# Tuning a nanobody against an SCP domain

The nanobody covers a mixed surface of helices, strands and loops on its target, an SCP domain-containing protein from the Terrabacteria group. On one side, a helix presents a glycine between a glutamate and an arginine. On the other, a strand offers backbone hydrogen bonds among aromatic side chains.

Target sequence: MLALTNAARAQGQTCGTTTFPAVGALTYNAALEQAAQGHAADMAAKNYFSHTSQDGRDFSARITATGYKWYTIGENIAAGQTTPETVVAGWLKSEGHCRNIMNGSFKELGVGYAANASSSYRTYWVQDFGAR

Starting nanobody: QVQLQESGGGLVQAGGSLRLSCAASGRTSSIDTMGWFRQAPGKEREFVAAVDLYDDNIYNADSVKGRFTISRDNAKNTVSLQMNSLKPEDTAVYYCAAGSPFSTRLDRYKYWGQGTQVTVSS

Folding the sequences together gives this model.
């Protein structure tokens, strides 16, 4: 997902009706990945789809718990897609998700993926964006 | 460019509730987040809550978690803050703020309302 996200950021995108210019590449961050992977796994294991964990934490609490010292963050989630190409393409067609991907204030990315054949959506995908 | 207008402040007894609203007008495509800050007399302005205008991402300060609920109305240019179980220490001027992206930092919010007074009596 990082490479596909950076490929999208390297070109101009239209998110809804707003055109965003190309922006800089994101760098991998292990703390953001820990938060993203933890949430993907939780959604798959407990069969839900939400930015809010069932223990009541929002994504900012999940990211802060890793020790990531941020001044800005964002999160994209998706469920049901079977390939990273389809996930990123779908996010780019959604105005809010597209605006997160094209936001030049974000400098780092962590990604998460989980699958559970017994869950409603079977696959769960997370992007956690940040800057420190 | 973006104008923010607060409403709903006032005087309430401890344990009571108030609902604040903030309407944004102008070039609202330039903002992704709306939220609330507050400033008690002699204190610095502090973050209260924010919501992303394009998805359901919500963030609340620890001091108001479980008591205040931020929401956006069907028109994505309006946000509300439902304040329940109010305490005297919630007394402050409440400012609507708008910016991009989602942040707790004051300097990430370019646009500000004039503020609305909330007073909680014991």
């Amino acid at each position: 997902m990082l490479a596909l996200t950076n490929a999208a950021r390297a070109q101009g995108q239209t998110c809804g009706t707003t055109t965003f210019p190309a922006v800089g590449a994101l760098t991998y961050n292990a703390a953001l990945e820990q938060a993203a992977q933890g949430h993907a796994a939780d959604m798959a294991a407990k069969n839900y789809f939400s930015h809010t964990s069932q223990d009541g934490r929002d994504f900012s609490a999940r990211i802060t718990a890793t020790g990531y010292k941020w001044y800005t963050i964002g999160e994209n989630i998706a469920a049901g897609q079977t390939t990273p190409e389809t996930v990123v393409a779908g996010w780019l067609k959604s105005e809010g998700h597209c605006r997160n991907i094209m936001n030049g204030s974000f400098k780092e990315l962590g990604v998460g993926y989980a699958a559970n054949a017994s869950s409603s959506y079977r696959t769960y995908w997370v992007q956690d964006f940040g800057a420190r | 460019q973006v104008q923010l207008q607060e409403s709903g402040g006032g005087l309430v007894q401890a344990g009571g509730s108030l609902r604040l609203s903030c309407a944004a007008s102008g070039r609202t495509s330039s903002i992704d987040t709306m939220g609330w800050f507050r400033q008690a007399p002699g204190k610095e302005r502090e973050f209260v809550a924010a919501v992303d205008l394009y998805d359901d991402n919500i963030y609340n300060a620890d001091s108001v978690k479980g008591r205040f609920t931020i929401s956006r109305d069907n028109a994505k240019n309006t946000v509300s803050l439902q304040m329940n179980s109010l305490k005297p220490e919630d007394t402050a001027v409440y400012y609507c703020a708008a910016g991009s992206p989602f942040s707790t930092r004051l300097d990430r919010y370019k646009y500000w309302g004039q503020g609305t007074q909330v007073t909680v009596s014991s």

Numbering is sequential along each chain and follows no antibody scheme. At the start, CDR1 meets target Arg99, CDR2 reaches from that helix to target His51, Phe59 and Ser60, and CDR3 lies along target Trp70, Tyr71 and Thr72. All structures and binding outcomes here are computational estimates, and none has been measured. Each step mutates the current lead, the best design so far.

## Step 1: Phe102Trp

Binder Phe102, in CDR3, rests against target Phe59 and hydrogen-bonds through its backbone to target Thr72. Phe102Trp is predicted to render the binder far less sticky toward the target. No reliable binding pose emerges, perhaps because the larger ring lacks room. Phe102 stays.

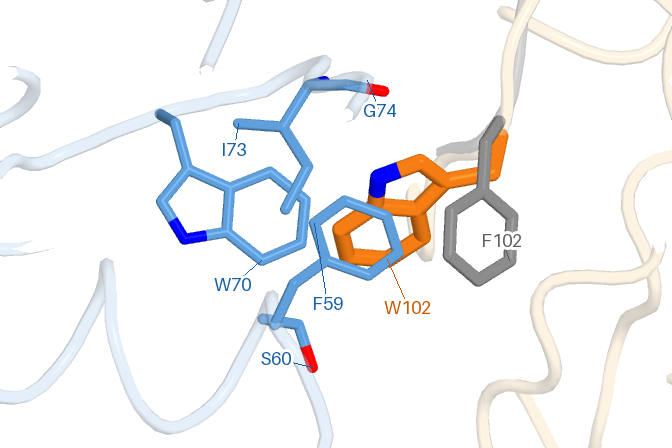
Phe102Trp laid onto the earlier pose, with the old side chain gray, the new one orange, and target Phe59, Ser60, Trp70 and Ile73 blue. Here and below, any dashes link polar atoms that lie close in one sampled model; only those that persist from model to model count as bonds in the text.

## Step 2: Ser29Asp

In CDR1, the backbone of Ser29 hydrogen-bonds to target Arg99. Relative to the current lead, Ser29Asp makes the predicted interaction stronger. The aspartate has no lasting contact, while binder Asn60 gains a hydrogen bond to target Asp58, so the benefit may be indirect. Asp29 is carried forward.

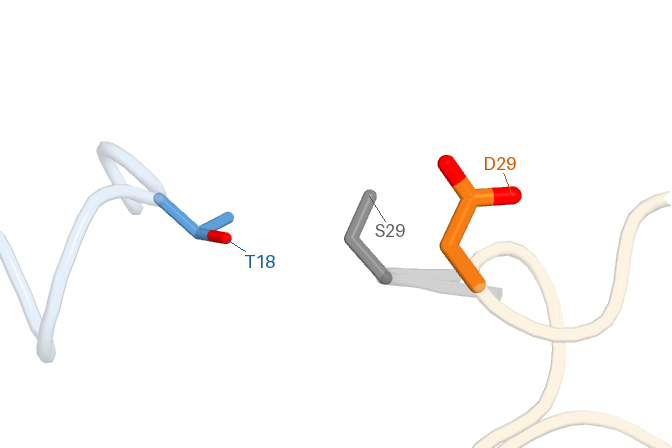
Ser29Asp, shown with target Thr18.

## Step 3: Pro101Thr + Ser103Leu + Arg108Ile

In the lead's CDR3, Pro101 touches target Asn103, Ser103 hydrogen-bonds to the backbone of target Tyr71, and Arg108 bonds to target Ser105. This set is predicted to underperform the current lead by a wide margin. It yields no dependable pose and is dropped. Replacing two hydrogen-bonding side chains with hydrocarbons is a plausible cause, though no mutation is isolated.

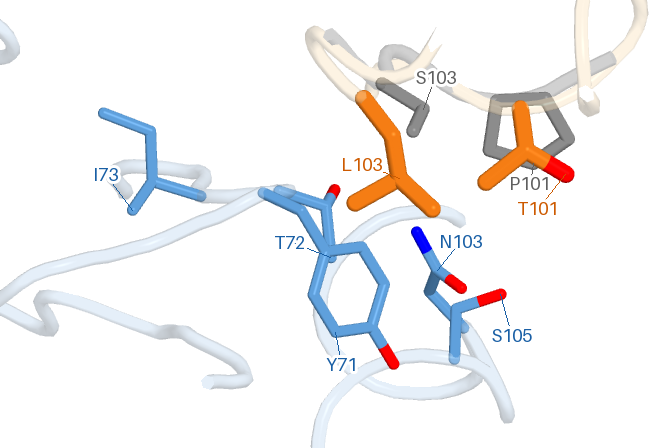
Ser103Leu and Pro101Thr laid onto the earlier pose, with target Tyr71, Thr72, Asn103 and Ser105.

## Step 4: Asn57Ile

Asn57, in CDR2, lies against target Phe59 and hydrogen-bonds to target His51 and the backbone of target Glu75. In the model, Asn57Ile leaves the binder less sticky. Isoleucine contacts target His51 and Phe59, but its side chain can make neither bond, which probably matters in this setting. Binder Tyr54 gains a bond to target Arg99, while binder Asn60 loses its bond to target Asp58. The lead is unchanged.

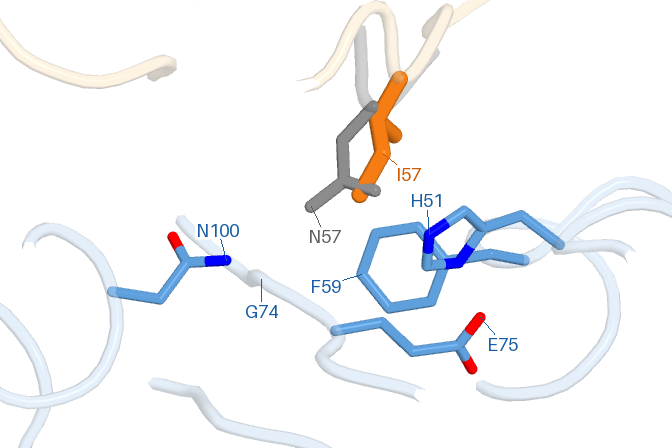
Asn57Ile beside target His51, Phe59 and Glu75.

## Step 5: Tyr54Arg + Asp55Arg + Asn57Leu

In CDR2, Tyr54 leans on target Glu95 and Arg99, Asp55 hydrogen-bonds to target Asn100, and Asn57 meets target His51, Phe59 and Glu75. Compared with the current lead, these mutations make the computed interaction much weaker. No convincing complex forms, possibly because two new positive charges sit near target Arg99. The set is discarded.

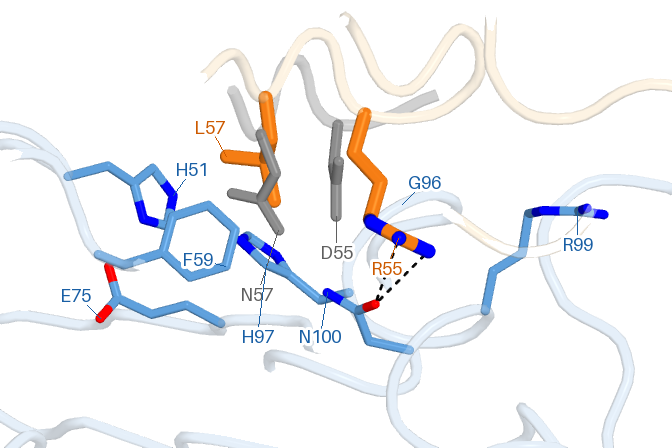
Asp55Arg and Asn57Leu with target His51, Phe59, Glu75, Arg99 and Asn100.

## Step 6: Tyr54Trp + Phe102Leu + Ser103Gly

Binder Tyr54 contacts target Glu95 and Arg99, binder Phe102 now rests on target Trp70 and Thr72, and binder Ser103 bonds to the backbone of target Tyr71. The trio's predicted standing is far below the current lead. Its pose is uncertain, and disturbing both the helix and strand contacts may be too much. None is kept.

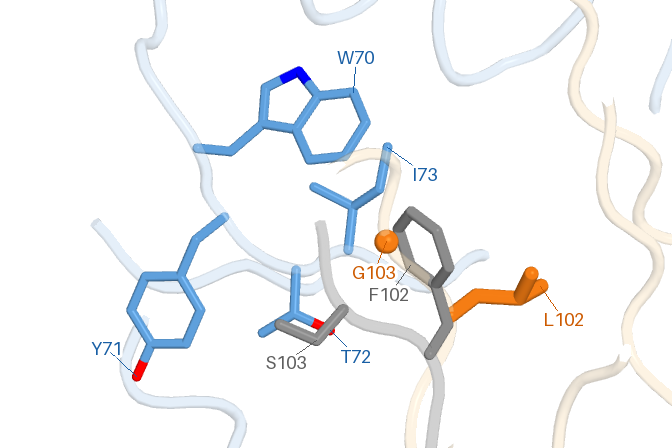
Phe102Leu and Ser103Gly along target Trp70, Tyr71, Thr72 and Ile73.

## Step 7: Asp52Leu + Asp55Arg + Thr104Met

In CDR2, Asp52 has no stable partner and Asp55 bonds to target Asn100. In CDR3, Thr104 touches target Trp70 and pairs backbone to backbone with target Tyr71. These mutations are expected to make the binder much less sticky. No trustworthy pose results, and the lead stands. Arg55, shared with step 5, may be unwelcome near target Arg99, but it is not tested alone.

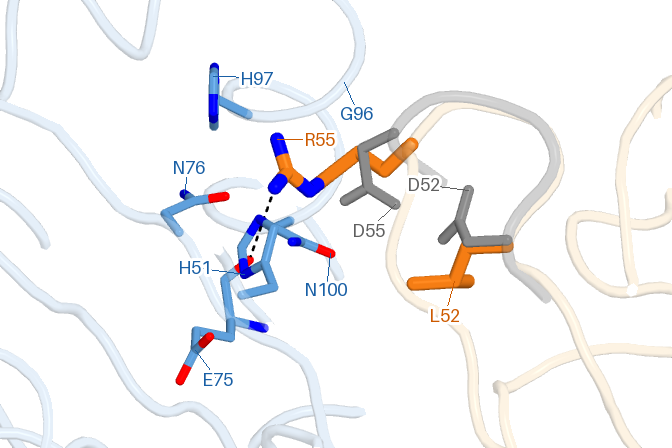
Asp55Arg and Asp52Leu with target His51, Glu75, His97 and Asn100.

## Step 8: Asp32Glu + Tyr54Ser + Thr104Pro

Asp32, in CDR1, forms a salt bridge with target Arg99. Binder Tyr54 covers the same helix, and binder Thr104 pairs with target Tyr71. Against the current lead, the combination greatly weakens the modelled interaction. It finds no settled pose and is set aside. Serine removes a ring and proline removes a backbone hydrogen-bond donor, either of which could contribute.

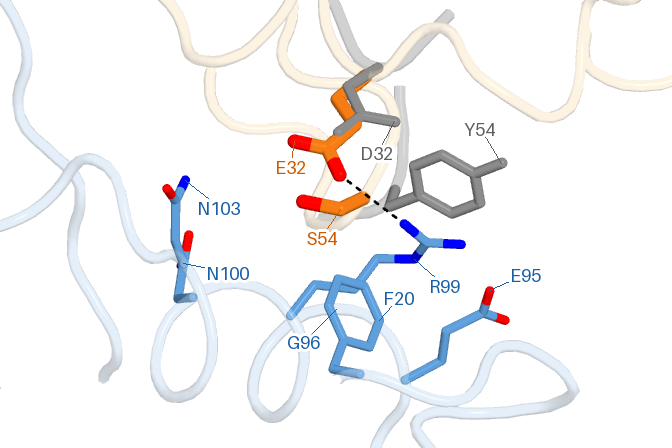
Tyr54Ser and Asp32Glu with target Glu95, Gly96, Arg99 and Asn100.

## Step 9: Tyr54Trp

Binder Tyr54, lying on target Glu95 and Arg99, now changes alone. Tyr54Trp is predicted to fall far short of the current lead. The variant cannot be placed reliably, which suggests that ring size or shape matters here as well as aromatic character. Tyrosine remains.

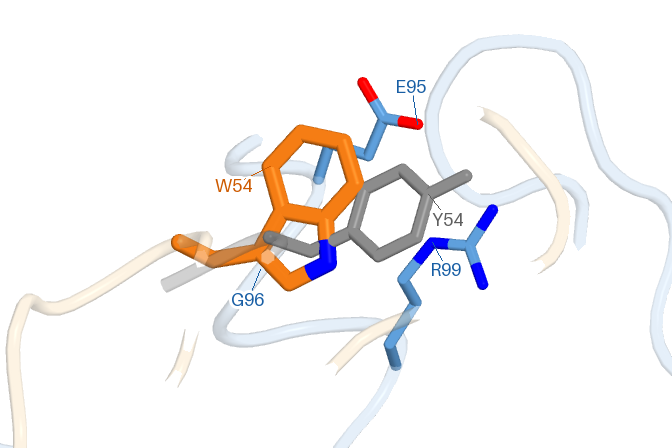
Tyr54Trp next to target Glu95, Gly96 and Arg99.

## Step 10: Asp32Asn + Asp55Leu + Thr104Ile

Binder Asp32 pairs with target Arg99, binder Asp55 bonds to target Asn100, and binder Thr104 meets target Trp70 and Tyr71. Together, these mutations render the binder stickier in the prediction.

Asn32 hydrogen-bonds to target Arg99, as binder Tyr54 now does too. Leu55 settles against target Gly96 and His97, and Ile104 contacts target Trp70 and Tyr71 while keeping the backbone bond. Added nonpolar contact may outweigh the lost salt bridge, although the credit belongs to the set. All three join the lead.

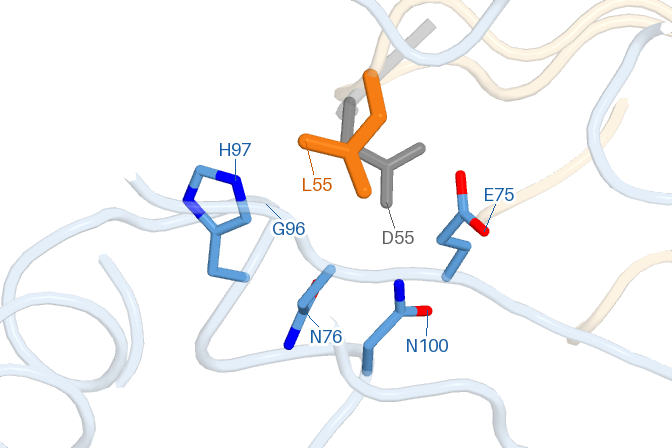
Asp55Leu with target Gly96, His97 and Asn100.

## Step 11: Ser30Ile

Ser30, in CDR1, makes no persistent contact with the target. Relative to the current lead, Ser30Ile strengthens the predicted interaction. Isoleucine has no regular partner either, so the contacts do not explain the gain. Ile30 is kept.

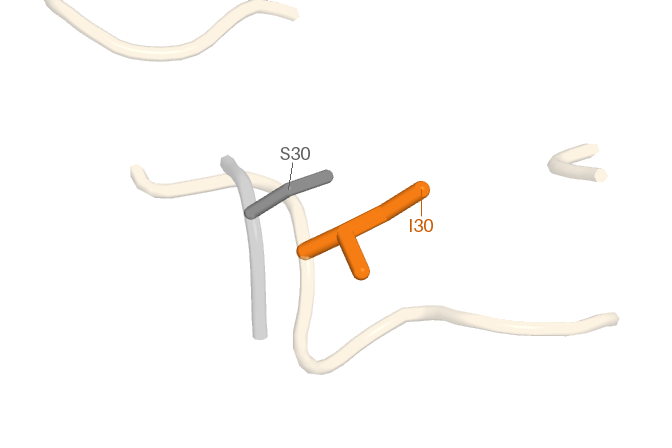
Ser30Ile, with no target residue close enough to be drawn.

## Step 12: Tyr54Phe + Tyr59Ala + Ile104Lys

Binder Tyr54 covers target Glu95, Gly96 and Arg99, hydrogen-bonding to the last. Tyr59, in CDR2, touches target Phe59 and Ile73 and bonds to the latter's backbone. Binder Ile104 sits on target Trp70 and Tyr71. This set is computed to outperform the current lead.

Phe54 keeps the helix packing, Ala59 only grazes the target, and Lys104 retains contact with target Trp70. Elsewhere, binder Phe102 trades target Trp70 for target Phe59, and the backbone of binder Asp29 bonds to target Arg99. Removing the bulky Tyr59 may let the loops resettle, though its effect is not isolated. All three are adopted.

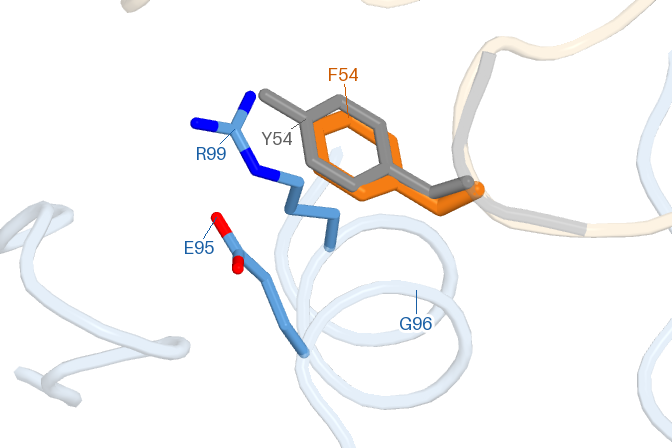
Tyr54Phe beside target Glu95, Gly96 and Arg99.

## Step 13: Phe54Tyr + Ile58Thr + Ala59Tyr

Binder Phe54 lies on the target helix, while its CDR2 neighbours Ile58 and Ala59 just brush the region around target Asp58 and Ser60. The mutations leave the modelled binder far less sticky.

Tyr54 regains its bond to target Arg99, Thr58 stays peripheral, and Tyr59 meets target Ser60 and Trp70. Binder Asp56 and Asn57 lose their packing against target His51 and Glu75, respectively. Renewed bulk at binder position 59 may displace CDR2, but the other mutations could contribute. The lead holds.

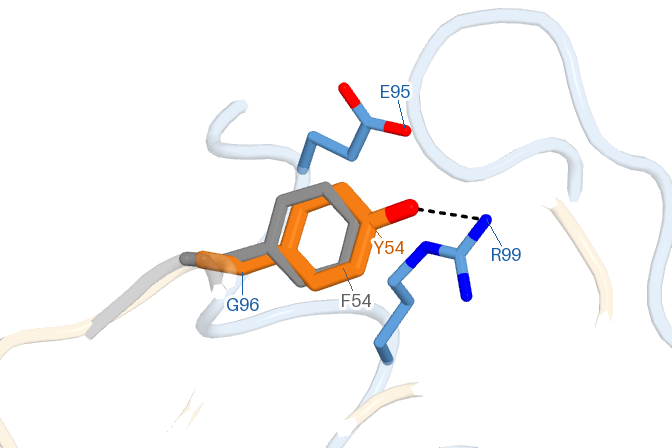
Phe54Tyr with target Glu95, Gly96 and Arg99.

## Step 14: Phe54Thr

The ring of binder Phe54 spans target Glu95, Gly96 and Arg99. Compared with the current lead, Phe54Thr makes the predicted interaction far weaker. Threonine scarcely reaches target Gly96, and binder Asp29 and Asn32 both lose their bonds to target Arg99, despite some gains elsewhere. The ring probably both covers the helix and helps position that arginine. The mutation is rejected.

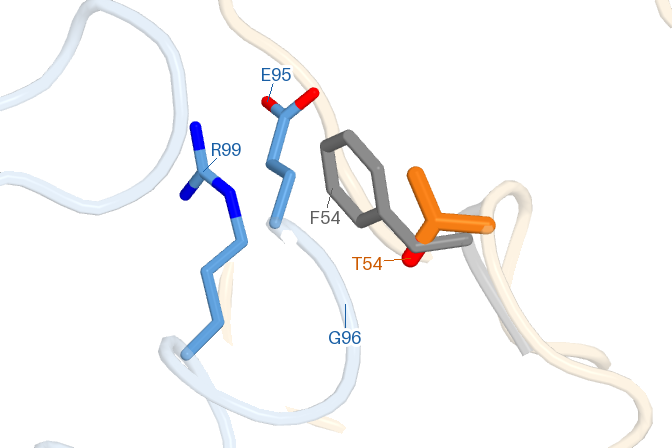
Phe54Thr alongside target Glu95, Gly96 and Arg99.

## Step 15: Phe54Tyr + Asn57Ile + Pro101Ala

Binder Phe54 covers the helix, and binder Asn57 contacts target Phe59 and Glu75, bonding to the latter's backbone. Binder Pro101 only skims target Thr72, Asn103 and Ser105. This combination is predicted to outperform the current lead.

Tyr54 adds a bond to target Arg99, Ile57 nestles among target His51, Phe59 and Glu75, and Ala101 reaches target Phe106. The backbones of binder Asn60 and Ser100 gain bonds to target Asp58 and Asn103, respectively. Asn57Ile loses alone in step 4 and Phe54Tyr belongs to a losing set in step 13, so their value probably depends on the surrounding residues. All three are retained.

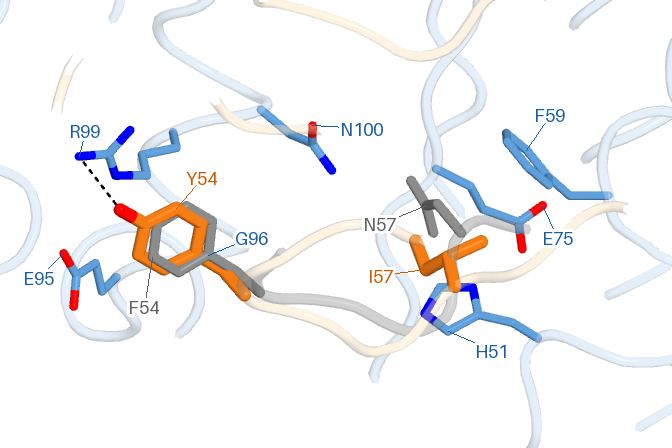
Asn57Ile and Phe54Tyr with target His51, Phe59, Glu75, Glu95 and Arg99.

## The resulting design

The best design overall comes from step 15 and is predicted to bind far better than the start. It carries Ser29Asp + Ser30Ile + Asp32Asn + Asp55Leu + Asn57Ile + Tyr59Ala + Pro101Ala + Thr104Lys.

Final sequence: QVQLQESGGGLVQAGGSLRLSCAASGRTDIINTMGWFRQAPGKEREFVAAVDLYLDIIANADSVKGRFTISRDNAKNTVSLQMNSLKPEDTAVYYCAAGSAFSKRLDRYKYWGQGTQVTVSS

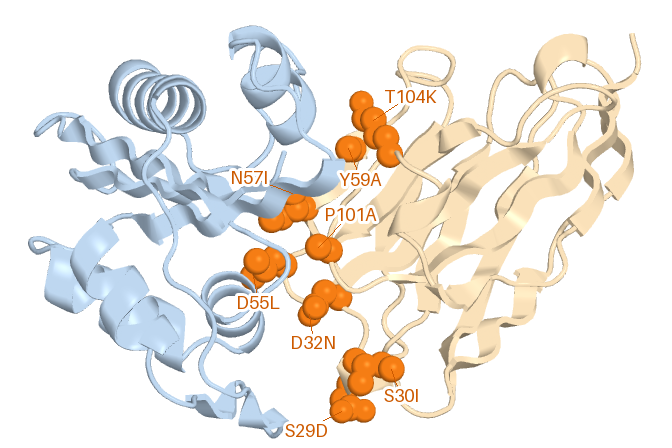
The final complex, with the target pale blue, the binder pale orange and side chains that differ from the start as orange spheres.

## What this target wants

The predictions favor two aromatic anchors on the binder. One is tyrosine or phenylalanine at position 54, covering target Glu95, Gly96 and Arg99, with a polar residue at binder position 32 also engaging that arginine. The other is Phe102, set among target Phe59, Trp70 and Ile73, while its backbone and binder Ser103 hydrogen-bond to the target strand.

Around these anchors, the favored combinations place leucine at binder position 55, alanine at 59 and 101, and isoleucine or lysine at 104, against target Trp70. Isoleucine at binder position 57 is favored only alongside other changes. These preferences come from grouped mutations and are less certain individually.

The predictions argue against tryptophan at either anchor and a small side chain at position 54. More tentatively, they disfavor arginines near target Arg99 and removing the hydrogen-bonding side chains of binder Ser103 and Arg108.